# A minibinder interface on a ribosomal-protein-alanine N-acetyltransferase

The binder covers a broad surface of ribosomal-protein-alanine N-acetyltransferase from a candidate division Zixibacteria bacterium, spanning several strands and their flanking loops and helices. The 84-residue starting design pairs its N-terminal strand with a target strand and rests two helices nearby. All structures and outcomes here are computed, and none is measured.

Target sequence: MTSEKASNITLREMVREDLTAVYALENQIFSDPWPLRSFEEIFDEDSWQALIAESEGRLIGYACFLDIAGEAHIANIAVSSEFRRKSVAKRLLDRILLFAQDSRCEMIILEVRPSNRPALEFYKKAGFAELYRKPNYYTSPKEDALVMVLWLNAGTDGD

Starting binder: MKFSLSKANNAGSKLEIIFNILIVLIVRINKGIEPERAKKRLKKVFKLNEDEMDEILEEYKEKYSDKELMEKLEKMWEEYKKEQ

Modelled complex:
């Protein structure tokens, strides 16, 4: 029973001591990684939230997200393992959904490369819809961003 | 094989993030996807950022290609200002 997928994944808040491992994984995953400074700045601003996904003490994913103008924005979300990829991604996304609901956000917004078909399929399955493109948003390589949104069923009474 | 889900460009300013929110809301209004809920939310975004709205629209309106959508957003901003 060495292949237990979701049962070995834990989520926790990211701390500054994680940044070396997060930055290493960022450079492995993305062709246009955030510079280390972008991760460091998360800890300088209260609007940011950042999560670590671990399996048996090993960092296998992370997410950075924030509340701007009462709406949630996923700025970075990444997972490393193919076999655990969708399970880890779903765990991270579910935690972001909880944050957004607790903050009374009405939507979650993100940008993604249109060429990233696995991510598009994942987001569509989660209920995100494509809304528009930001031309030439990404630079390495150059590509549009697709803006996707998930409408939340925010609290209706007392709004 | 690497699996990336989503990443904003590193230089997203607060003004650009607010513009993204405005675009999402006006797109929902234009497509008729819960438009009254989206209109209510748009007014909240206008109120929370009213000091920056003219700057946001001036800087970012030319970066997004749908001119009809931008005209609708600008019209709603002008109507909001009249109602204050």
């Amino acid at each position: 029973m060495t292949s237990e997928k979701a049962s070995n994944i834990t989520l926790r808040e990211m701390v500054r001591e994680d940044l070396t491992a997060v930055y290493a994984l960022e450079n492995q995953i993305f062709s246009d990684p955030w510079p280390l400074r972008s991760f460091e700045e998360i800890f300088d601003e209260d609007s940011w939230q950042a999560l670590i996904a671990e399996s048996e003490g090993r960092l296998i994913g992370y997410a950075c997200f924030l509340d701007i103008a009462g709406e949630a924005h996923i700025a970075n979300i990444a997972v490393s393992s193919e076999f655990r990829r969708k399970s880890v991604a779903k765990r991270l996304l579910d935690r972001i959904l909880l944050f957004a609901q607790d903050s009374r956000c009405e939507m979650i917004i993100l940008e993604v490369r249109p060429s990233n078909r696995p991510a598009l399929e994942f987001y569509k399955k989660a209920g995100f819809a494509e809304l528009y493109r930001k031309p030439n948003y990404y630079t390495s390589p150059k590509e549009d961003a697709l803006v996707m949104v998930l409408w939340l069923n925010a609290g209706t009474d007392g709004d | 094989m690497k699996f990336s889900l989503s990443k904003a460009n590193n230089a997203g300013s607060k003004l650009e993030i607010i513009f993204n929110i405005l675009i999402v809301l006006i797109v929902r209004i234009n497509k008729g996807i819960e438009p009254e809920r989206a209109k209510k939310r748009l007014k909240k975004v206008f109120k929370l950022n009213e000091d920056e709205m003219d700057e946001i629209l001036e800087e970012y309106k030319e970066k997004y290609s749908d001119k009809e959508l931008m005209e609708k957003l600008e019209k709603m901003w002008e109507e909001y200002k009249k109602e204050q």

Swaps always refer to the binder. Each mutant is built from and compared with the incumbent, the best design so far, and replaces it only if predicted to bind better.

## The N-terminal strand and its flanks

Once K7E, N10R and K14E are introduced, the predicted interaction persists essentially unaltered. Strand residue K7 loses its salt bridge to target D32 and its contacts with target F30 and W34. Loop residue 10 leaves target P35, and E14 in helix 1 approaches the similarly charged target E45. The binder also shifts position, and the contacts do not explain the tie.

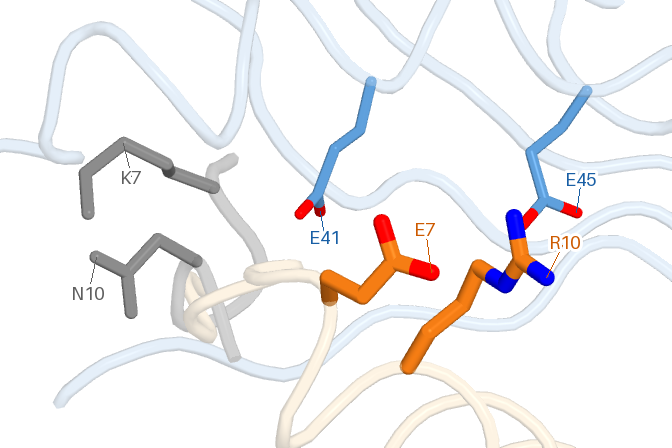
K7E and N10R near target E41 and E45, with the old binder laid onto the new pose (old side chains gray, new orange, target blue). Each close-up shows one of several predicted models, with close polar atoms joined by dashes; the description keeps to bonds found in a majority of the models.

When F3D, R37F and A38K are applied, modelled binding stays about level. Strand position 3 leaves target R85 and P118. In helix 2, position 37 loses its salt bridge to target E106, and position 38 now only grazes target W151. New salt bridges, from binder K14 to target E45 and binder R41 to target E106, may compensate.

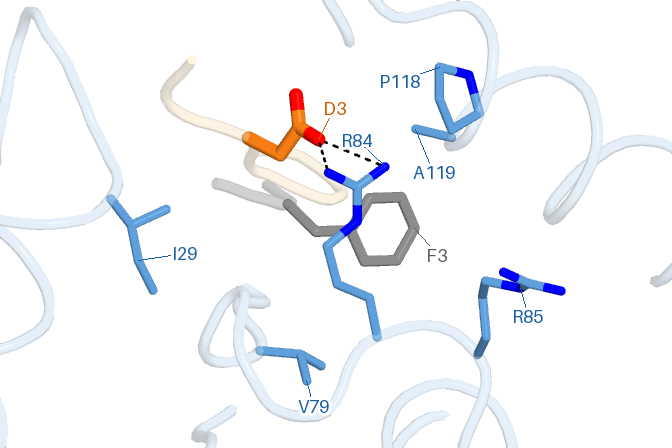
F3D with target I29, V79, R84, R85, P118 and A119.

A8Q with K31L is predicted to leave binding roughly unchanged. Loop residue A8 forms backbone hydrogen bonds to target W34 and A75, which Q8 lacks, while position 31 loses only a marginal contact with target L131. Why these losses cost so little is unclear.

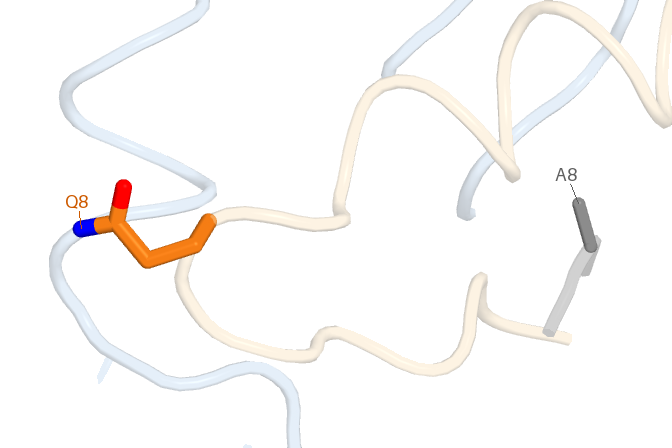
A8Q, with the old binder laid onto the new pose and no target residue near enough to draw.

Between the incumbent and the K2F, F3W, E34D mutant, neither is the clearly better predicted binder. F2 keeps contact with target I29 but drops a hydrogen bond to target Q28. Position 3 trades target R85 and P118 for S81 and R84, and loop position 34 gives up a faint contact with target W151.

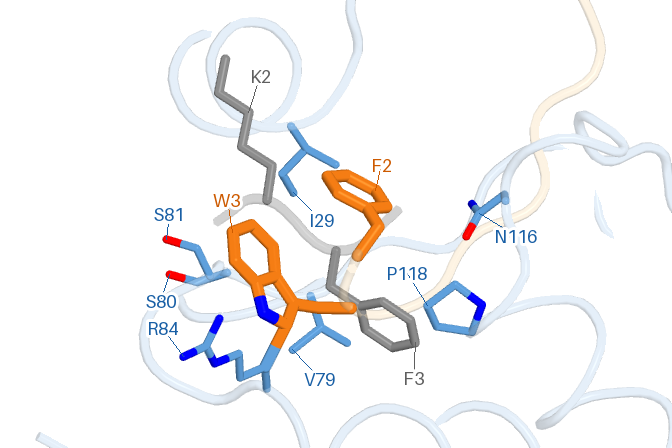
K2F and F3W with target I29, S81, R84, P118 and their neighbors.

With N10S, E16K and K40E introduced, the computed interaction holds steady. Position 10 exchanges target P35 for a light touch on W34, and position 40 stays off the interface. The charge reversal in helix 1 removes E16's salt bridge to target K134, suggesting that this pair is dispensable.

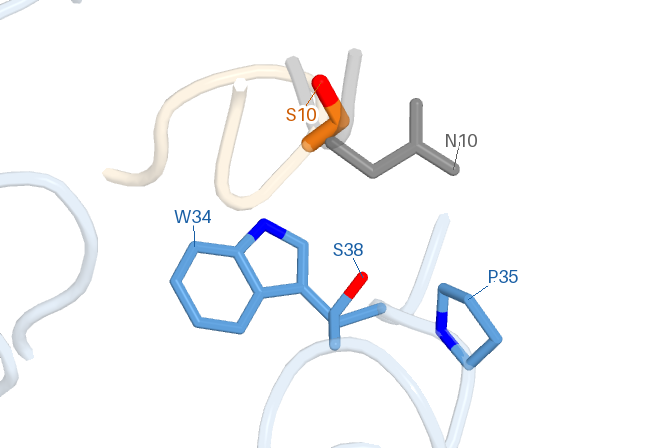
N10S with target W34, P35 and S38.

## Helix 1 and the target sheet

When L25I is applied, predicted binding remains much the same. L25 lies against target M107 and W151, whereas the beta-branched isoleucine only brushes M107. The starting design is still the incumbent.

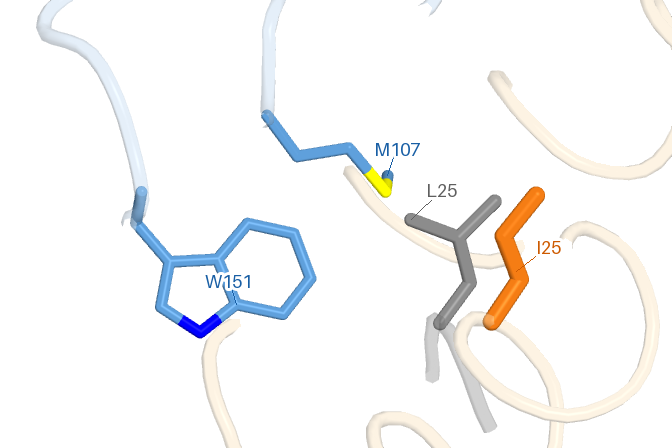
L25I with target M107 and W151.

N20D is predicted to strengthen binding and is carried forward. N20 hydrogen-bonds to target E111, Y132 and K134. Aspartate, similar in size but negative, forms a salt bridge with K134 instead. That pairing apparently outweighs the lost hydrogen bonds and the nearby negative charge of target E111.

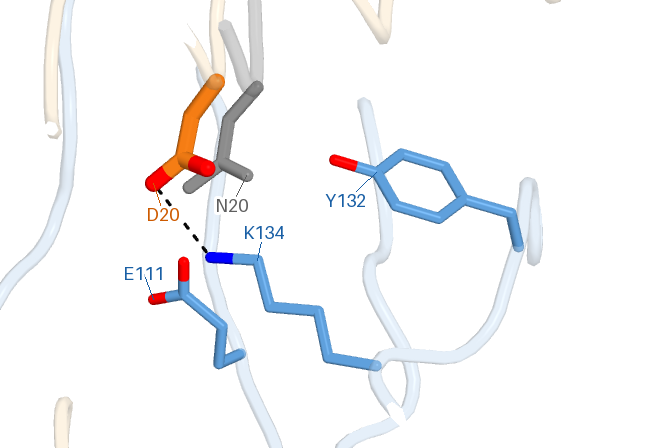
N20D with target E111, Y132 and K134.

Of the incumbent and the I21F mutant, the better predicted binder is the incumbent. I21 sits against target I68 and E71. Phenylalanine also reaches target M107 and I109, but binder V24 loses target V149. The larger ring may disturb neighboring packing, so extra contacts need not mean a better fit.

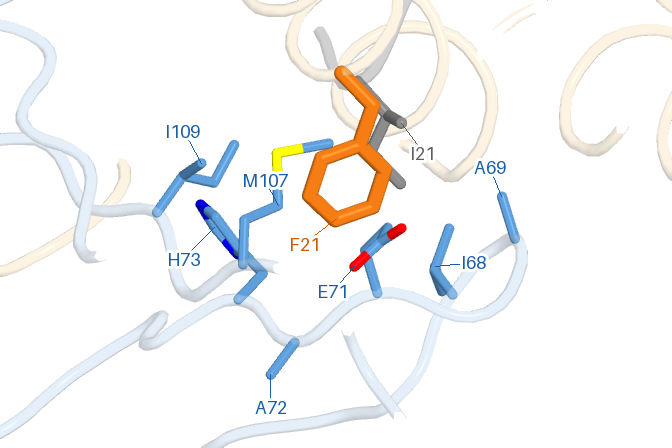
I21F with target I68, E71, M107, I109 and their neighbors.

## Helix 2, the loop and the N-terminus

Once M1E and R41N are introduced, the modelled interaction weakens. Position 1 keeps its backbone hydrogen bond to target S81. In helix 2, the shorter N41 hydrogen-bonds to target E106 but loses arginine's salt bridge to target E71 and hydrogen bond to target G70. Those losses are a plausible cause, although neither swap is tested alone.

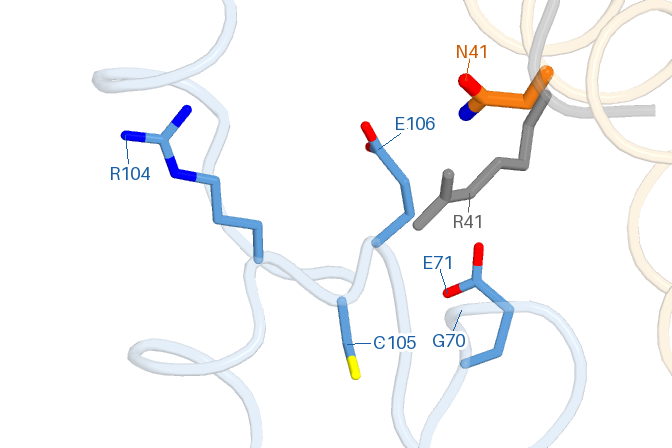
R41N with target G70, E71, R104, C105 and E106.

When N10W and I21N are applied, predicted binding should weaken sharply. Position 10 remains marginal near target W34. N21 replaces nonpolar contact with target I68 by a hydrogen bond to its backbone, while binder V24 and L25 lose target V149 and M107. A polar residue probably suits this hydrophobic face poorly, though W10 may contribute.

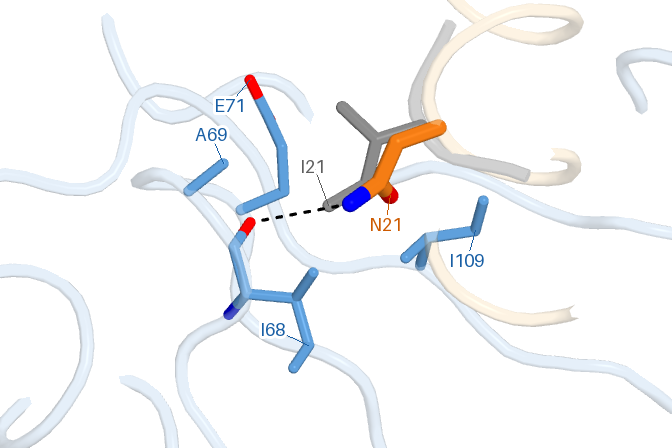
I21N with target I68, A69, E71 and I109.

I18P with V45R is predicted to weaken binding greatly, leaving no reliable bound arrangement. Both original residues lie at the edge of the interface near target A69. Proline could disrupt helix 1, and arginine could crowd helix 2, but their effects cannot be separated.

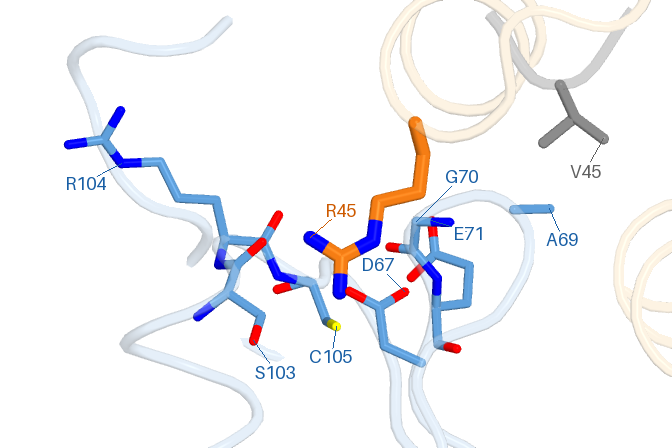
V45R laid onto the earlier design's pose, with target D67, A69, G70, E71 and their neighbors.

Between the incumbent and the A11Q, N49L mutant, the prediction favors the incumbent. Loop residue A11 rests against target W48, a contact the polar glutamine does not keep. Position 49 in helix 2 loses a slight contact with target A69. Losing W48 may be the greater cost.

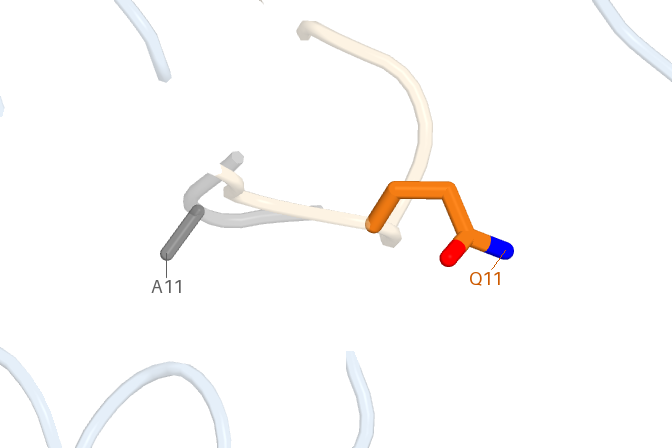
A11Q, with the old binder laid onto the new pose and no target residue within drawing range.

With K2W, N9S and V24M introduced, the computed interaction weakens. W2 leaves target Q28 and spreads across a patch including target L25, I60 and V79. However, S9 loses a hydrogen bond to the backbone of target Y137, and M24 trades target M107 and V149 for Y132. Binder S4 also loses a hydrogen bond to target N116, so no single cause stands out.

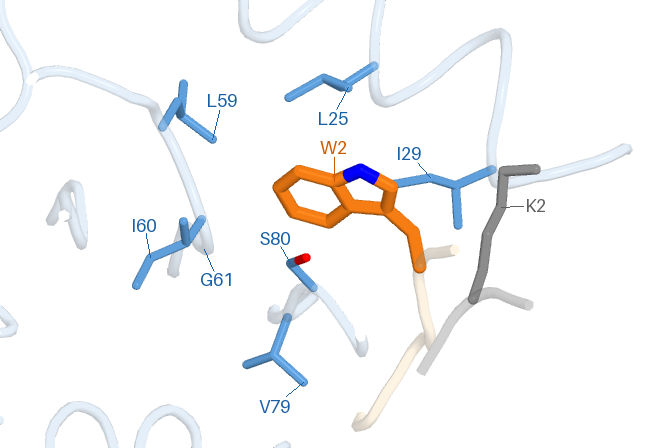
K2W with target L25, I29, I60, V79 and their neighbors.

## The loop, the helix faces and the strand

When A11I is applied, predicted binding persists about unchanged. Isoleucine keeps target W48 and adds target E41, suggesting that the site tolerates a larger nonpolar group without rewarding it. The N20D design remains the incumbent.

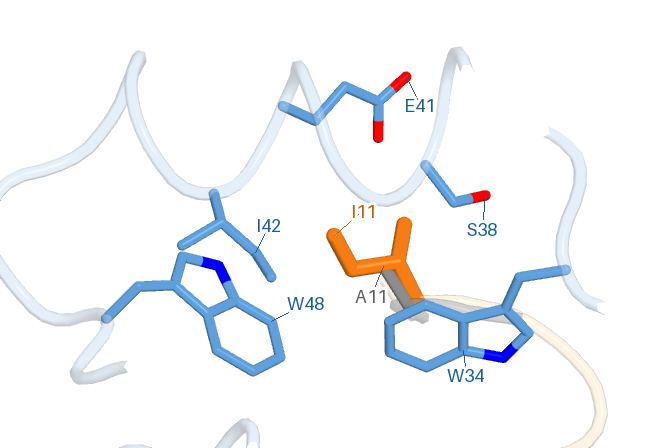
A11I with target W34, S38, E41, I42 and W48.

N10R with R28F is predicted to strengthen binding, and both swaps are kept. Position 10 still only skims target W34. In helix 1, R28 contacts just target W151, whereas F28 also covers target L131 and V149. An aromatic ring suits this nonpolar patch and is the likelier contributor, though it is not tested alone.

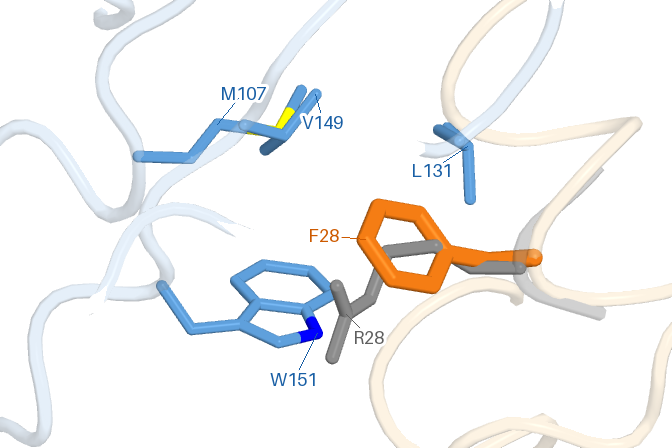
R28F with target M107, L131, V149 and W151.

Of the incumbent and the N9P, G12K, R41L mutant, the better predicted binder is the mutant, which takes its place. P9 stays against target Y137 without the former hydrogen bonds. G12 merely grazes target W48, whereas K12 hydrogen-bonds to target H73 and forms a salt bridge with target E111, despite lying near the positive target K134. L41 gives up arginine's polar bonds but adds target W151. Any of these swaps may contribute, and the salt bridge from position 41 to target E71 is evidently not essential.

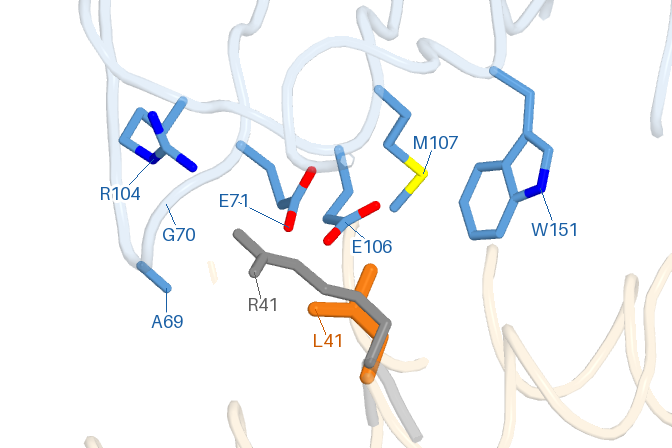
R41L with target E71, E106, M107, W151 and their neighbors.

Once F3W and K7R are introduced, the predicted interaction is essentially unaltered, and the incumbent stays. W3 retains target R85 but loses P118 and backbone pairing with target V79. R7 keeps the salt bridge to target D32 and adds one to target E26, but leaves target W34. These changes may offset each other.

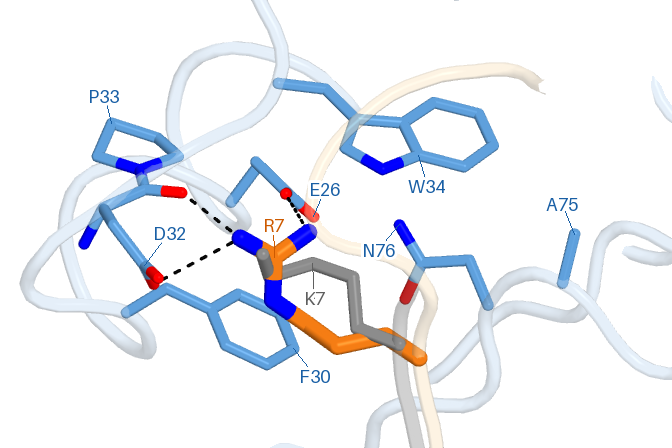
K7R with target E26, F30, D32, W34, N76 and their neighbors.

## The assembled interface

The best design carries N9P, N10R, G12K, N20D, R28F and R41L. It is predicted to bind far better than the starting design, with a confidently modelled interface.

Final binder: MKFSLSKAPRAKSKLEIIFDILIVLIVFINKGIEPERAKKLLKKVFKLNEDEMDEILEEYKEKYSDKELMEKLEKMWEEYKKEQ

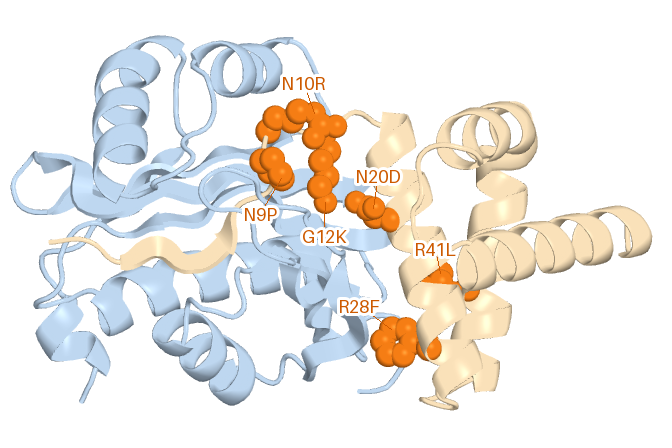
The final complex, with the target pale blue, the binder pale orange and side chains that differ from the start as orange spheres.

The predictions favor a nonpolar face on helix 1: moderately sized I21, V24 against target M107, I109 and V149, and aromatic F28 over target L131, V149 and W151. Polar complementarity sits alongside it. An acid at binder position 20 pairs with target K134, the only gain traced to a single swap. Binder K12 meeting target E111 and binder L41 meeting target W151 are favored as part of a combination.

The binder strand pairs with target I77 and V79 and places L5 against target A89 and F122, while positions 3 and 7 tolerate varied side chains. Binder position 11 appears to suit a nonpolar residue beside target W48.

The predictions disfavor phenylalanine at position 21. With less certainty, because these swaps come in groups, they also argue against polar residues at 11 and 21, asparagine at 41, methionine at 24, and proline at 18 together with arginine at 45.